Shaping a nanobody interface on an EF-hand domain-containing protein

The site on this EF-hand domain-containing protein posed a mixed chemical problem. Its helices presented leucines, methionines and a phenylalanine right beside several glutamates. A binder had to cover nonpolar surface while accommodating carboxylates, which are costly to strip of water unless they get hydrogen-bond partners in return.

Target sequence: MIKGRLKNGFDIILQDEAVDDFEVFEALCDLEGDDADMKQILFIYRRLLGKEQYEALKAYLTEKDGRISLTEMMEILEEILGMSNETKNS

Starting nanobody (VHH): QVQLVESGGGLVQAGASLRLSCAASGSSFSYLGSVIGWYRQAPGKQRELVAAIRGLLGFTNYADSVKGRFTISRDRAKNMVYLQMNSLKPEDTAVYYCNFRRKLGLLEENSWGQGTQVTVSS

A model of the two together, with the target as the first chain:
């Protein structure tokens, strides 16, 4: 498992199976392909974090900011996706 | 709001190479779901797509007229996007613009740089 702290102070745990997941890769391809399927953001979030951590992240943001920013959620997802690369890429 | 600054343009002879740079900055800048591209506009013509790089995965696409000669690349750590232009032809003469686009539901972003002139003489 990978443990990390987001820039906003929220702690997350990524299971090894979640970071090595072909369906997450497919979802990324669909999100960033010609047809830009934005629903994949929700799938990727829930698959990487699991339901409990995903809901806890949203609650954390609501408590901290009084709302959940769309652009912040995109930045956070990018940060999470980069965490597995920090242990493997130089 | 994303800000873009191009550099690297100039006057060169046909067959030469140039490398254009685009520095991206601004609050909330990220690659996921974005399209960053180079466009060009020759005098009296419409602005046209030259090359683009998509999202975090970085899929690329090119206009047919530049395939095999131009390469788009980036350095994500420095927020830089590059256009390597080889085997330049007089028809590549144009102002080259960097562009950032991202649509997040109702939030739409579309930012342009100031442009950099590329002139290719025979």
């Amino acid at each position: 498992m990978i443990k990390g702290r987001l820039k906003n102070g929220f702690d997350i745990i990524l299971q090894d199976e979640a970071v090595d997941d072909f369906e997450v890769f497919e979802a990324l391809c669909d999100l960033e392909g010609d047809d830009a399927d934005m629903k994949q953001i929700l799938f990727i979030y829930r698959r990487l974090l699991g339901k409990e951590q995903y809901e806890a992240l949203k609650a954390y943001l609501t408590e901290k900011d009084g709302r959940i920013s769309l652009t912040e959620m995109m930045e956070i997802l990018e940060e999470i996706l980069g965490m597995s690369n920090e242990t493997k890429n130089s | 709001q994303v800000q873009l600054v191009e550099s690297g343009g100039g006057l060169v002879q046909a067959g030469a190479s140039l490398r254009l740079s685009c520095a991206a900055s601004g609050s909330s800048f990220s690659y996921l779901g974005s399209v960053i591209g180079w466009y060009r506009q020759a005098p009296g013509k419409q602005r046209e797509l030259v090359a683009a790089i998509r999202g975090l995965l970085g899929f690329t696409n090119y206009a047919d007229s530049v395939k095999g000669r131009f390469t788009i690349s980036r350095d994500r750590a420095k927020n830089m996007v590059y256009l390597q232009m080889n085997s330049l032809k007089p028809e590549d003469t144009a102002v080259y613009y960097c562009n950032f686009r991202r649509k997040l539901g109702l939030l739409e972003e579309n930012s342009w740089g100031q442009g950099t002139q590329v002139t290719v003489s025979s």

Numbering runs sequentially along each chain, without an antibody scheme. All structures and binding outcomes here were predicted from modelled interfaces, and none was measured.

In the starting model, the binder's CDR1 lay against target L31, E32, M74, E75, L77 and E78. CDR2 reached target L28, C29, E32, D34, E78 and L81, while CDR3 met target L70 and M74. Every mutation below was in the binder. Each variant was built on and compared with the reference, meaning the best design up to that point.

1. G33L/L104V ranked better than the starting design. In CDR1, G33 had offered only a backbone hydrogen bond to target E32. Leucine kept that bond and added a side chain against target L31 and M38. In CDR3, the smaller V104 still met target L70 and M74, and nearby L107 picked up target T71. The added nonpolar cover at 33 was a plausible source of the gain, although the mutations were not tested apart. Both were carried into the new reference.

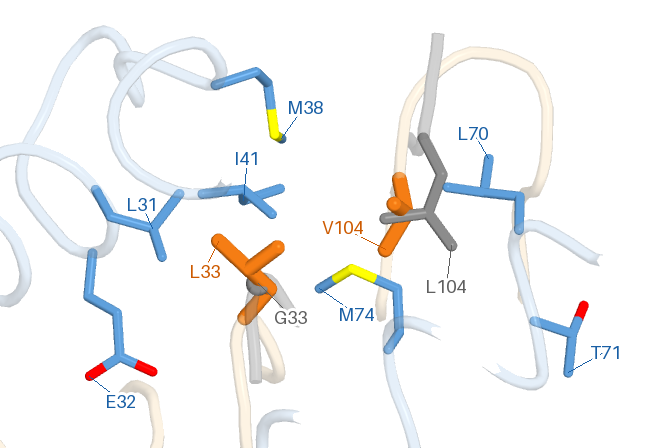
G33L/L104V near target L31, E32, M38, L70 and M74, with old side chains in gray, new ones in orange and target residues in blue. Only one of the repeated predictions is pictured each time, with dashes for its possible hydrogen bonds; some don't hold up in repeat predictions, and the text doesn't count them.

2. With L32F/L56F, the modelled interaction got weaker. In CDR1, F32 stayed against target M74, L77, E78 and L81 and traded target E32 for L31, but lost the leucine's backbone hydrogen bond to E78. In CDR2, F56 kept the backbone bond to target E32 and spread from L81 onto E78 and G82. The rigid rings may have fitted less comfortably despite their reach. Neither was kept.

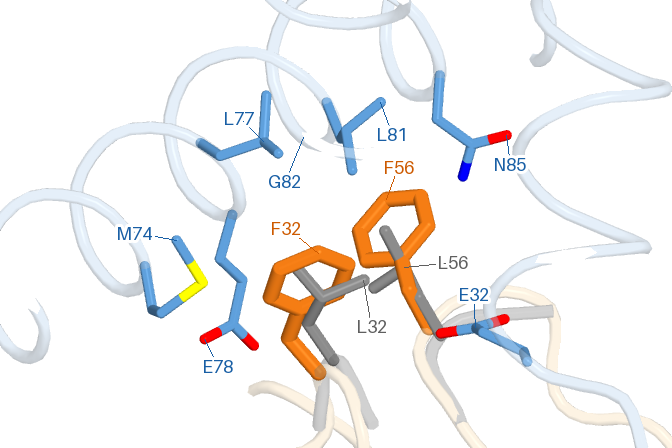
L32F/L56F among target E32, M74, L77, E78, L81 and G82.

3. L32Y ranked far worse and was discarded. Leucine had nestled among target M74, L77 and L81 while making a backbone hydrogen bond to E78. With tyrosine, the complex could not be modelled reliably, so there were no new contacts to interpret. A long ring ending in a hydroxyl was probably a poor match for this nonpolar recess.

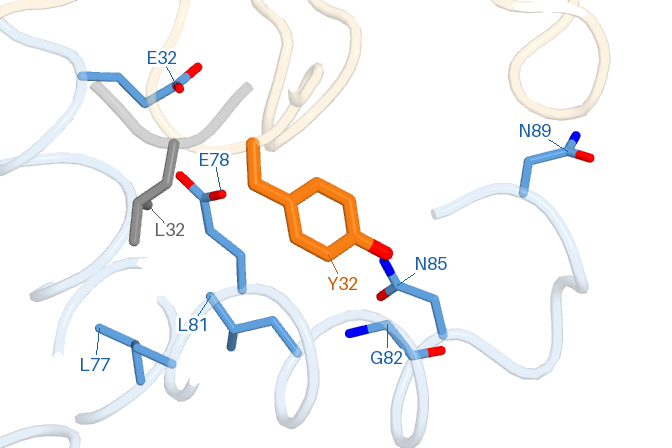
L32Y with target E32, L77, E78 and L81 around it.

4. Y31P was predicted to be deleterious. This CDR1 residue had made a backbone hydrogen bond to target E78. Proline still touched E78, but the bond was gone, as was the contact between binder L107 and target T71. Proline has no amide hydrogen to donate, which likely explained the missing bond. Y31 stayed.

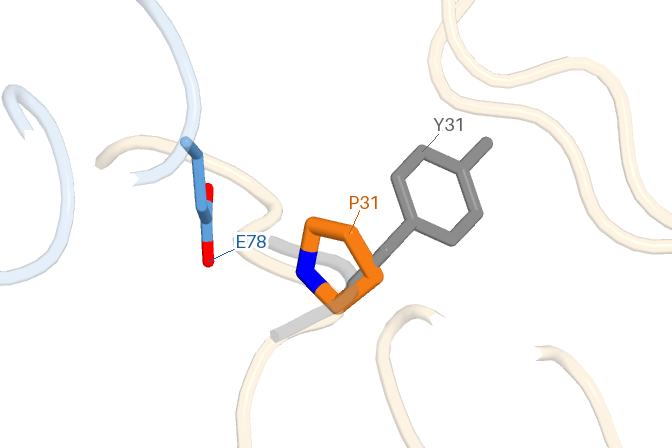
Y31P beside target E78.

5. L57W made the binder less likely to bind, by the model. The CDR2 leucine had rested against target L28, C29 and K88, with backbone hydrogen bonds to E32 and K88. Tryptophan touched target F25, L28, C29 and E32 but made neither bond. Reaching F25 apparently did not repay the lost polar anchoring, and the reference was unchanged.

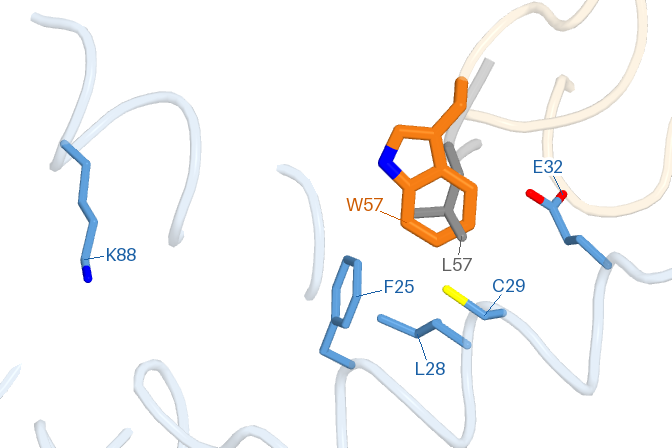
L57W near target F25, L28, C29, E32 and K88.

6. S27N/L57W also ranked worse than the reference. In CDR1, position 27 only grazed target E75 as either serine or asparagine. W57 this time touched just target L28 and again lacked the leucine's backbone bonds, while binder L56 lost target L81. With little changing at 27, tryptophan was the likelier cause, consistent with its result alone. Both mutations were dropped.

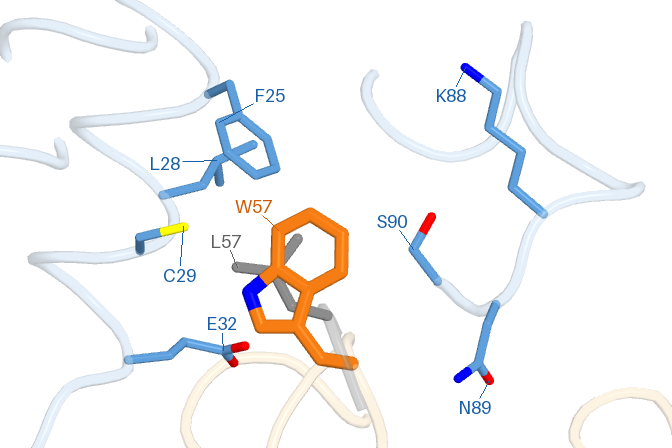
L57W from this variant, with target F25, L28, C29, E32 and K88.

7. S30Y made the modelled interaction far stronger. The CDR1 serine had hardly reached target E78, whereas tyrosine lay against target M74 and E75. Binder L33 also gained contact with target E32, and L56 with target E78, although L107 lost target T71. Tyrosine probably suited this spot because its ring could cover methionine and the aliphatic part of glutamate while its hydroxyl tolerated polar surroundings. This variant became the reference.

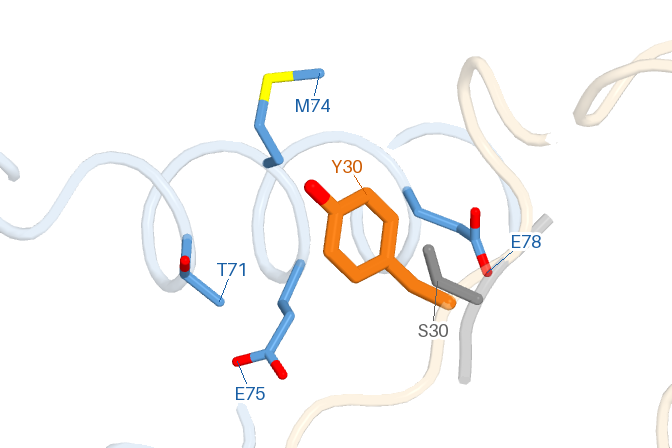
S30Y alongside target T71, M74, E75 and E78.

8. L33F/G55K was predicted to be strongly deleterious. L33 had touched target L31, E32 and M38 and made a backbone bond to E32, while G55 in CDR2 sat at the fringe of that same glutamate. No dependable binding geometry emerged for the variant. Enlarging both residues may have crowded the region, but their effects could not be separated. Neither was retained.

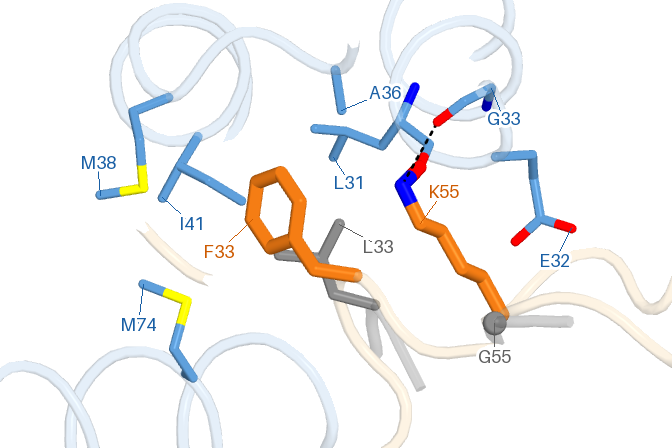
L33F/G55K in the vicinity of target L31, E32, M38 and M74.

9. L32Y/L56R left the design much less likely to bind, by the model. The leucines had covered target M74, L77 and L81 between them, with backbone bonds to target E78 and E32. The model could not place the mutated binder with confidence. L32Y alone had done the same on the previous reference, so this said little about arginine at 56. Both leucines stayed.

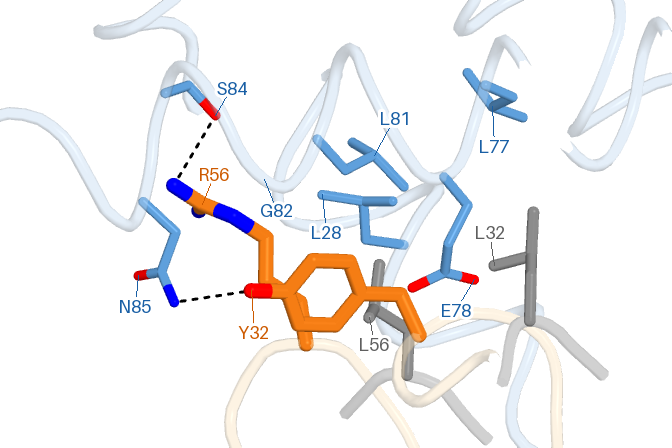
L32Y/L56R near target L28, L77, E78, L81 and G82.

10. Y30F/L106P ranked far worse. Without the hydroxyl, the ring at 30 shifted from target M74 and E75 to E75 and E78. In CDR3, L106 had made no consistent contact, and proline merely brushed target L70. Binder L33 lost its side-chain contact with target E32, while framework R76 gained a salt bridge to target E78. Either the loss of M74 or a proline-induced change in CDR3 could have been responsible, and the pair was rejected.

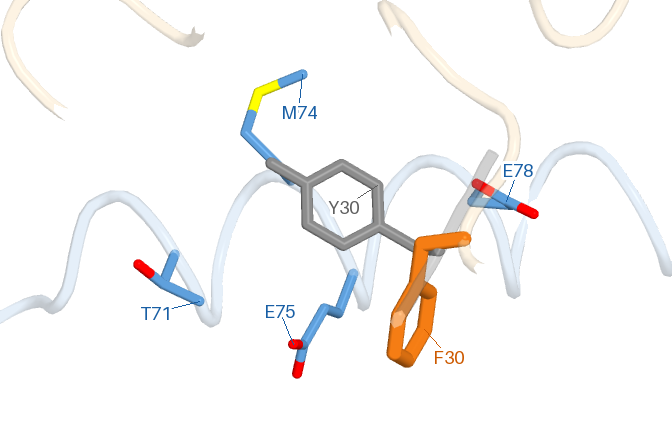
Y30F next to target T71, M74, E75 and E78.

11. Y31F/L56M weakened the modelled interaction. F31 preserved the backbone bond to target E78. Like leucine, M56 made a backbone bond to target E32 and lay against E78 and L81. These unchanged contacts did not explain the decline, and the reference remained in place.

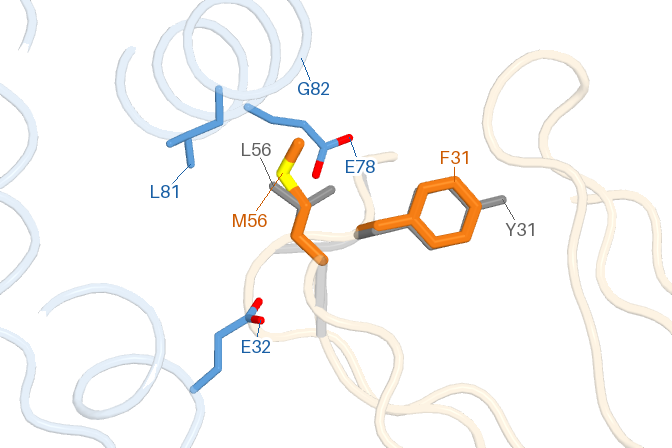
Y31F/L56M with target E32, E78, L81 and G82.

12. For Y30H/L33H, the predicted effect was severely deleterious. Y30 had covered target M74 and E75, and L33 had covered target L31, E32 and M38. With histidines in both places, the model gave no trustworthy complex. Polar imidazoles were probably poor substitutes against this methionine-rich surface, though neither was tested alone. They were not carried forward.

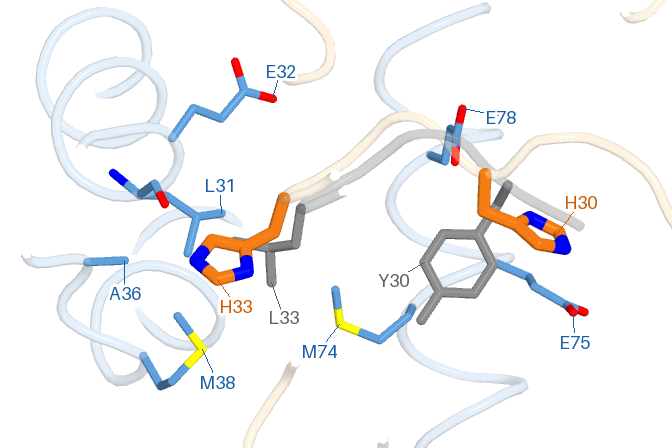
Y30H/L33H among target L31, E32, M38, M74 and E75.

13. R54K/G105Y was more likely to bind, by the model. In CDR2, R54 had formed a salt bridge with target D34 in the starting design, but by now it only skimmed target E32, as did its lysine replacement. In CDR3, G105 had been marginally near target M38, and tyrosine instead settled against target L70. Covering that leucine was the more evident explanation, but no variant isolated it. Both mutations entered the reference.

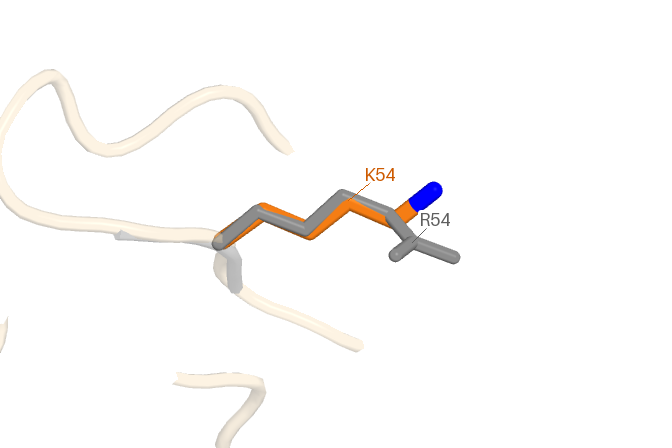
R54K, with no target residue close enough to be drawn.

14. L57R ranked worse. Arginine kept the leucine's contact with target C29 and its backbone bond to E32, and even added a salt bridge to E32, but it gave up target L28. An exposed ion pair competes with water and may have been worth less than the lost nonpolar contact. Together with the tryptophan results, this suggested a preference for a compact hydrophobic residue, and L57 stayed.

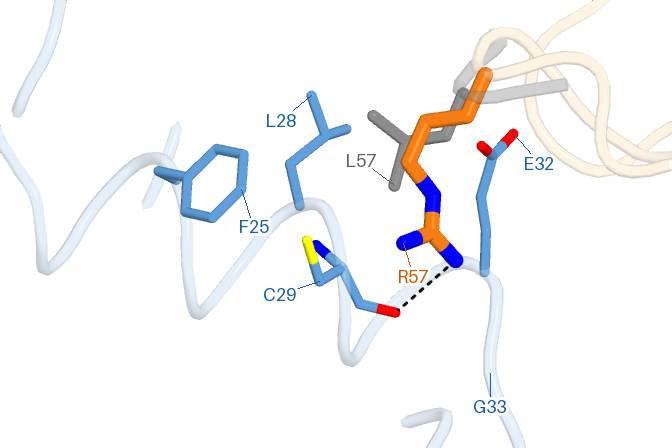
L57R near target F25, L28, C29 and E32.

15. With L32N, the modelled interaction became much weaker. Asparagine retained the contact and backbone bond with target E78 but lost target M74, L77 and L81, and binder L33 lost its side-chain contact with target E32. The backbone bond alone was apparently not enough. Given that tyrosine had also ranked far worse, this position seemed to need both the shape and the nonpolar character of leucine, which was retained.

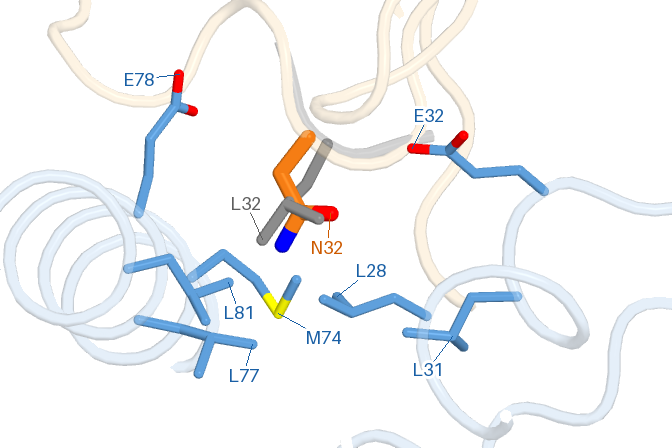
L32N surrounded by target M74, L77, E78 and L81.

16. G55Y was predicted to be highly deleterious. Tyrosine, like glycine, scarcely touched target E32, and the changes appeared elsewhere. Binder L33 lost both its backbone bond and its side-chain contact with E32 while gaining target M74. Binder K54 came against target E32, and L56 lost target E78. A side chain at 55 seemed to disturb how the neighbouring loops sat, so the mutation was dropped.

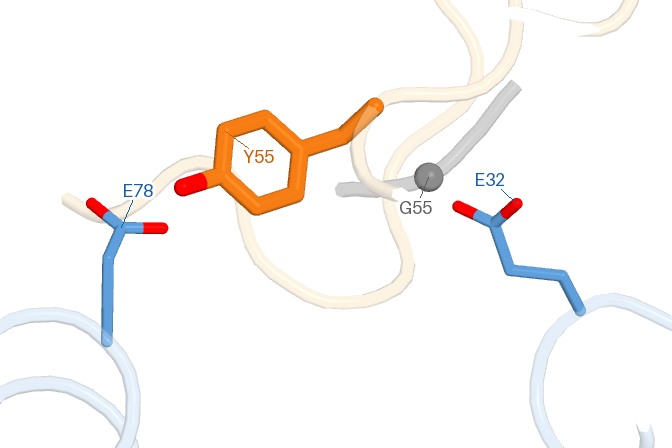
G55Y with target E32 and E78.

17. L56K ranked far below the reference and was not kept. Lysine had the same contacts as leucine, lying against target E78 and L81 with a backbone bond to E32, so the contacts alone did not account for the result. One possibility was the cost of partly burying a charge beside L81, with no salt bridge to either glutamate to offset it.

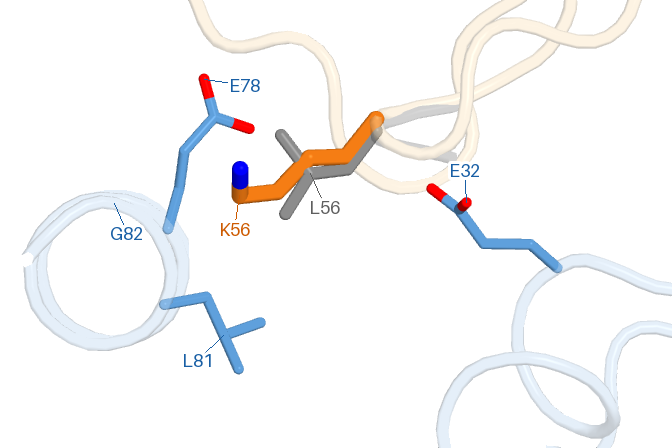
L56K near target E32, E78, L81 and G82.

18. G55S made binding much less likely, by the model. Serine remained at the edge of target E32, yet binder L33 again lost its backbone bond to E32 and gained target M74. Binder L32 lost side-chain contact with target E78 and L81, while L57 gained target E32. Since both a small and a large side chain disrupted the interface, the loop probably needed glycine's backbone freedom or the space it left. G55 stayed.

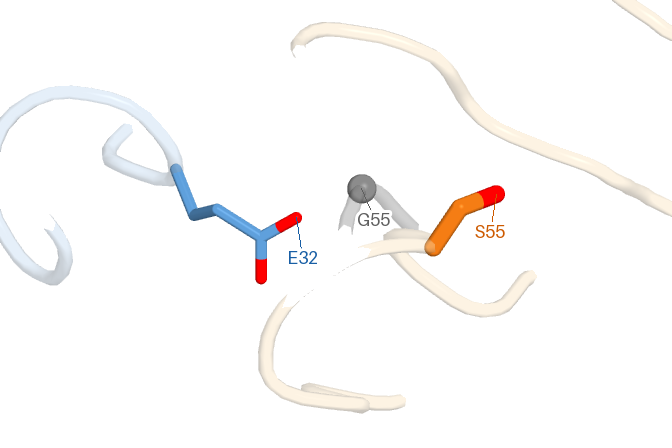
G55S beside target E32.

The best design overall was variant 13, carrying S30Y/G33L/R54K/L104V/G105Y. It ranked far better than the start, and its interface was predicted with confidence.

Final sequence: QVQLVESGGGLVQAGASLRLSCAASGSSFYYLLSVIGWYRQAPGKQRELVAAIKGLLGFTNYADSVKGRFTISRDRAKNMVYLQMNSLKPEDTAVYYCNFRRKVYLLEENSWGQGTQVTVSS

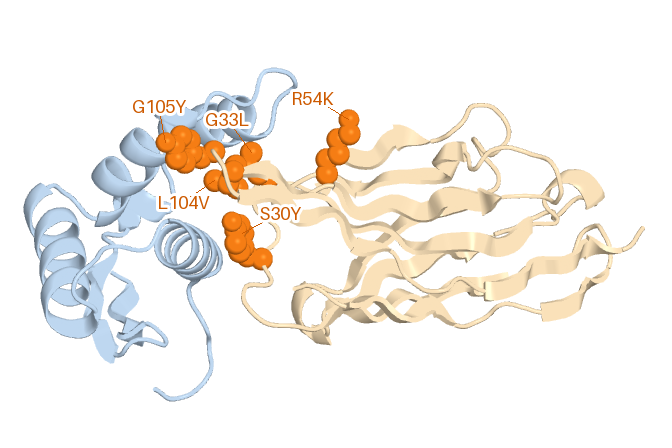
The final complex, with the target in pale blue, the binder in pale orange and side chains that differ from the start as orange spheres.

The predictions favored a binder that covered this target's nonpolar residues with well-fitted side chains and met its glutamates through backbone hydrogen bonds. In CDR1, that meant tyrosine at 30 against target M74 and E75, leucine at 32 among target M74, L77 and L81, and leucine at 33 against target L31 and M38. In CDR2, it meant glycine at 55, leucine at 56 against target L81, and leucine at 57 against target L28 and C29. Backbone bonds tied binder 31 and 32 to target E78, and binder 33, 56 and 57 to target E32. In CDR3, V104, Y105 and L107 gathered around target L70, though their individual contributions were not established.

The predictions argued against proline at 31, tyrosine or asparagine at 32, replacing glycine at 55, and tryptophan at 57. They also disfavored exchanging the leucines at 56 and 57 for positive charges, despite the nearby glutamates. The modelled gains came in variants that put larger side chains where serine or glycine had left target surface uncovered, while keeping the existing leucines at 32, 56 and 57 and their backbone bonds.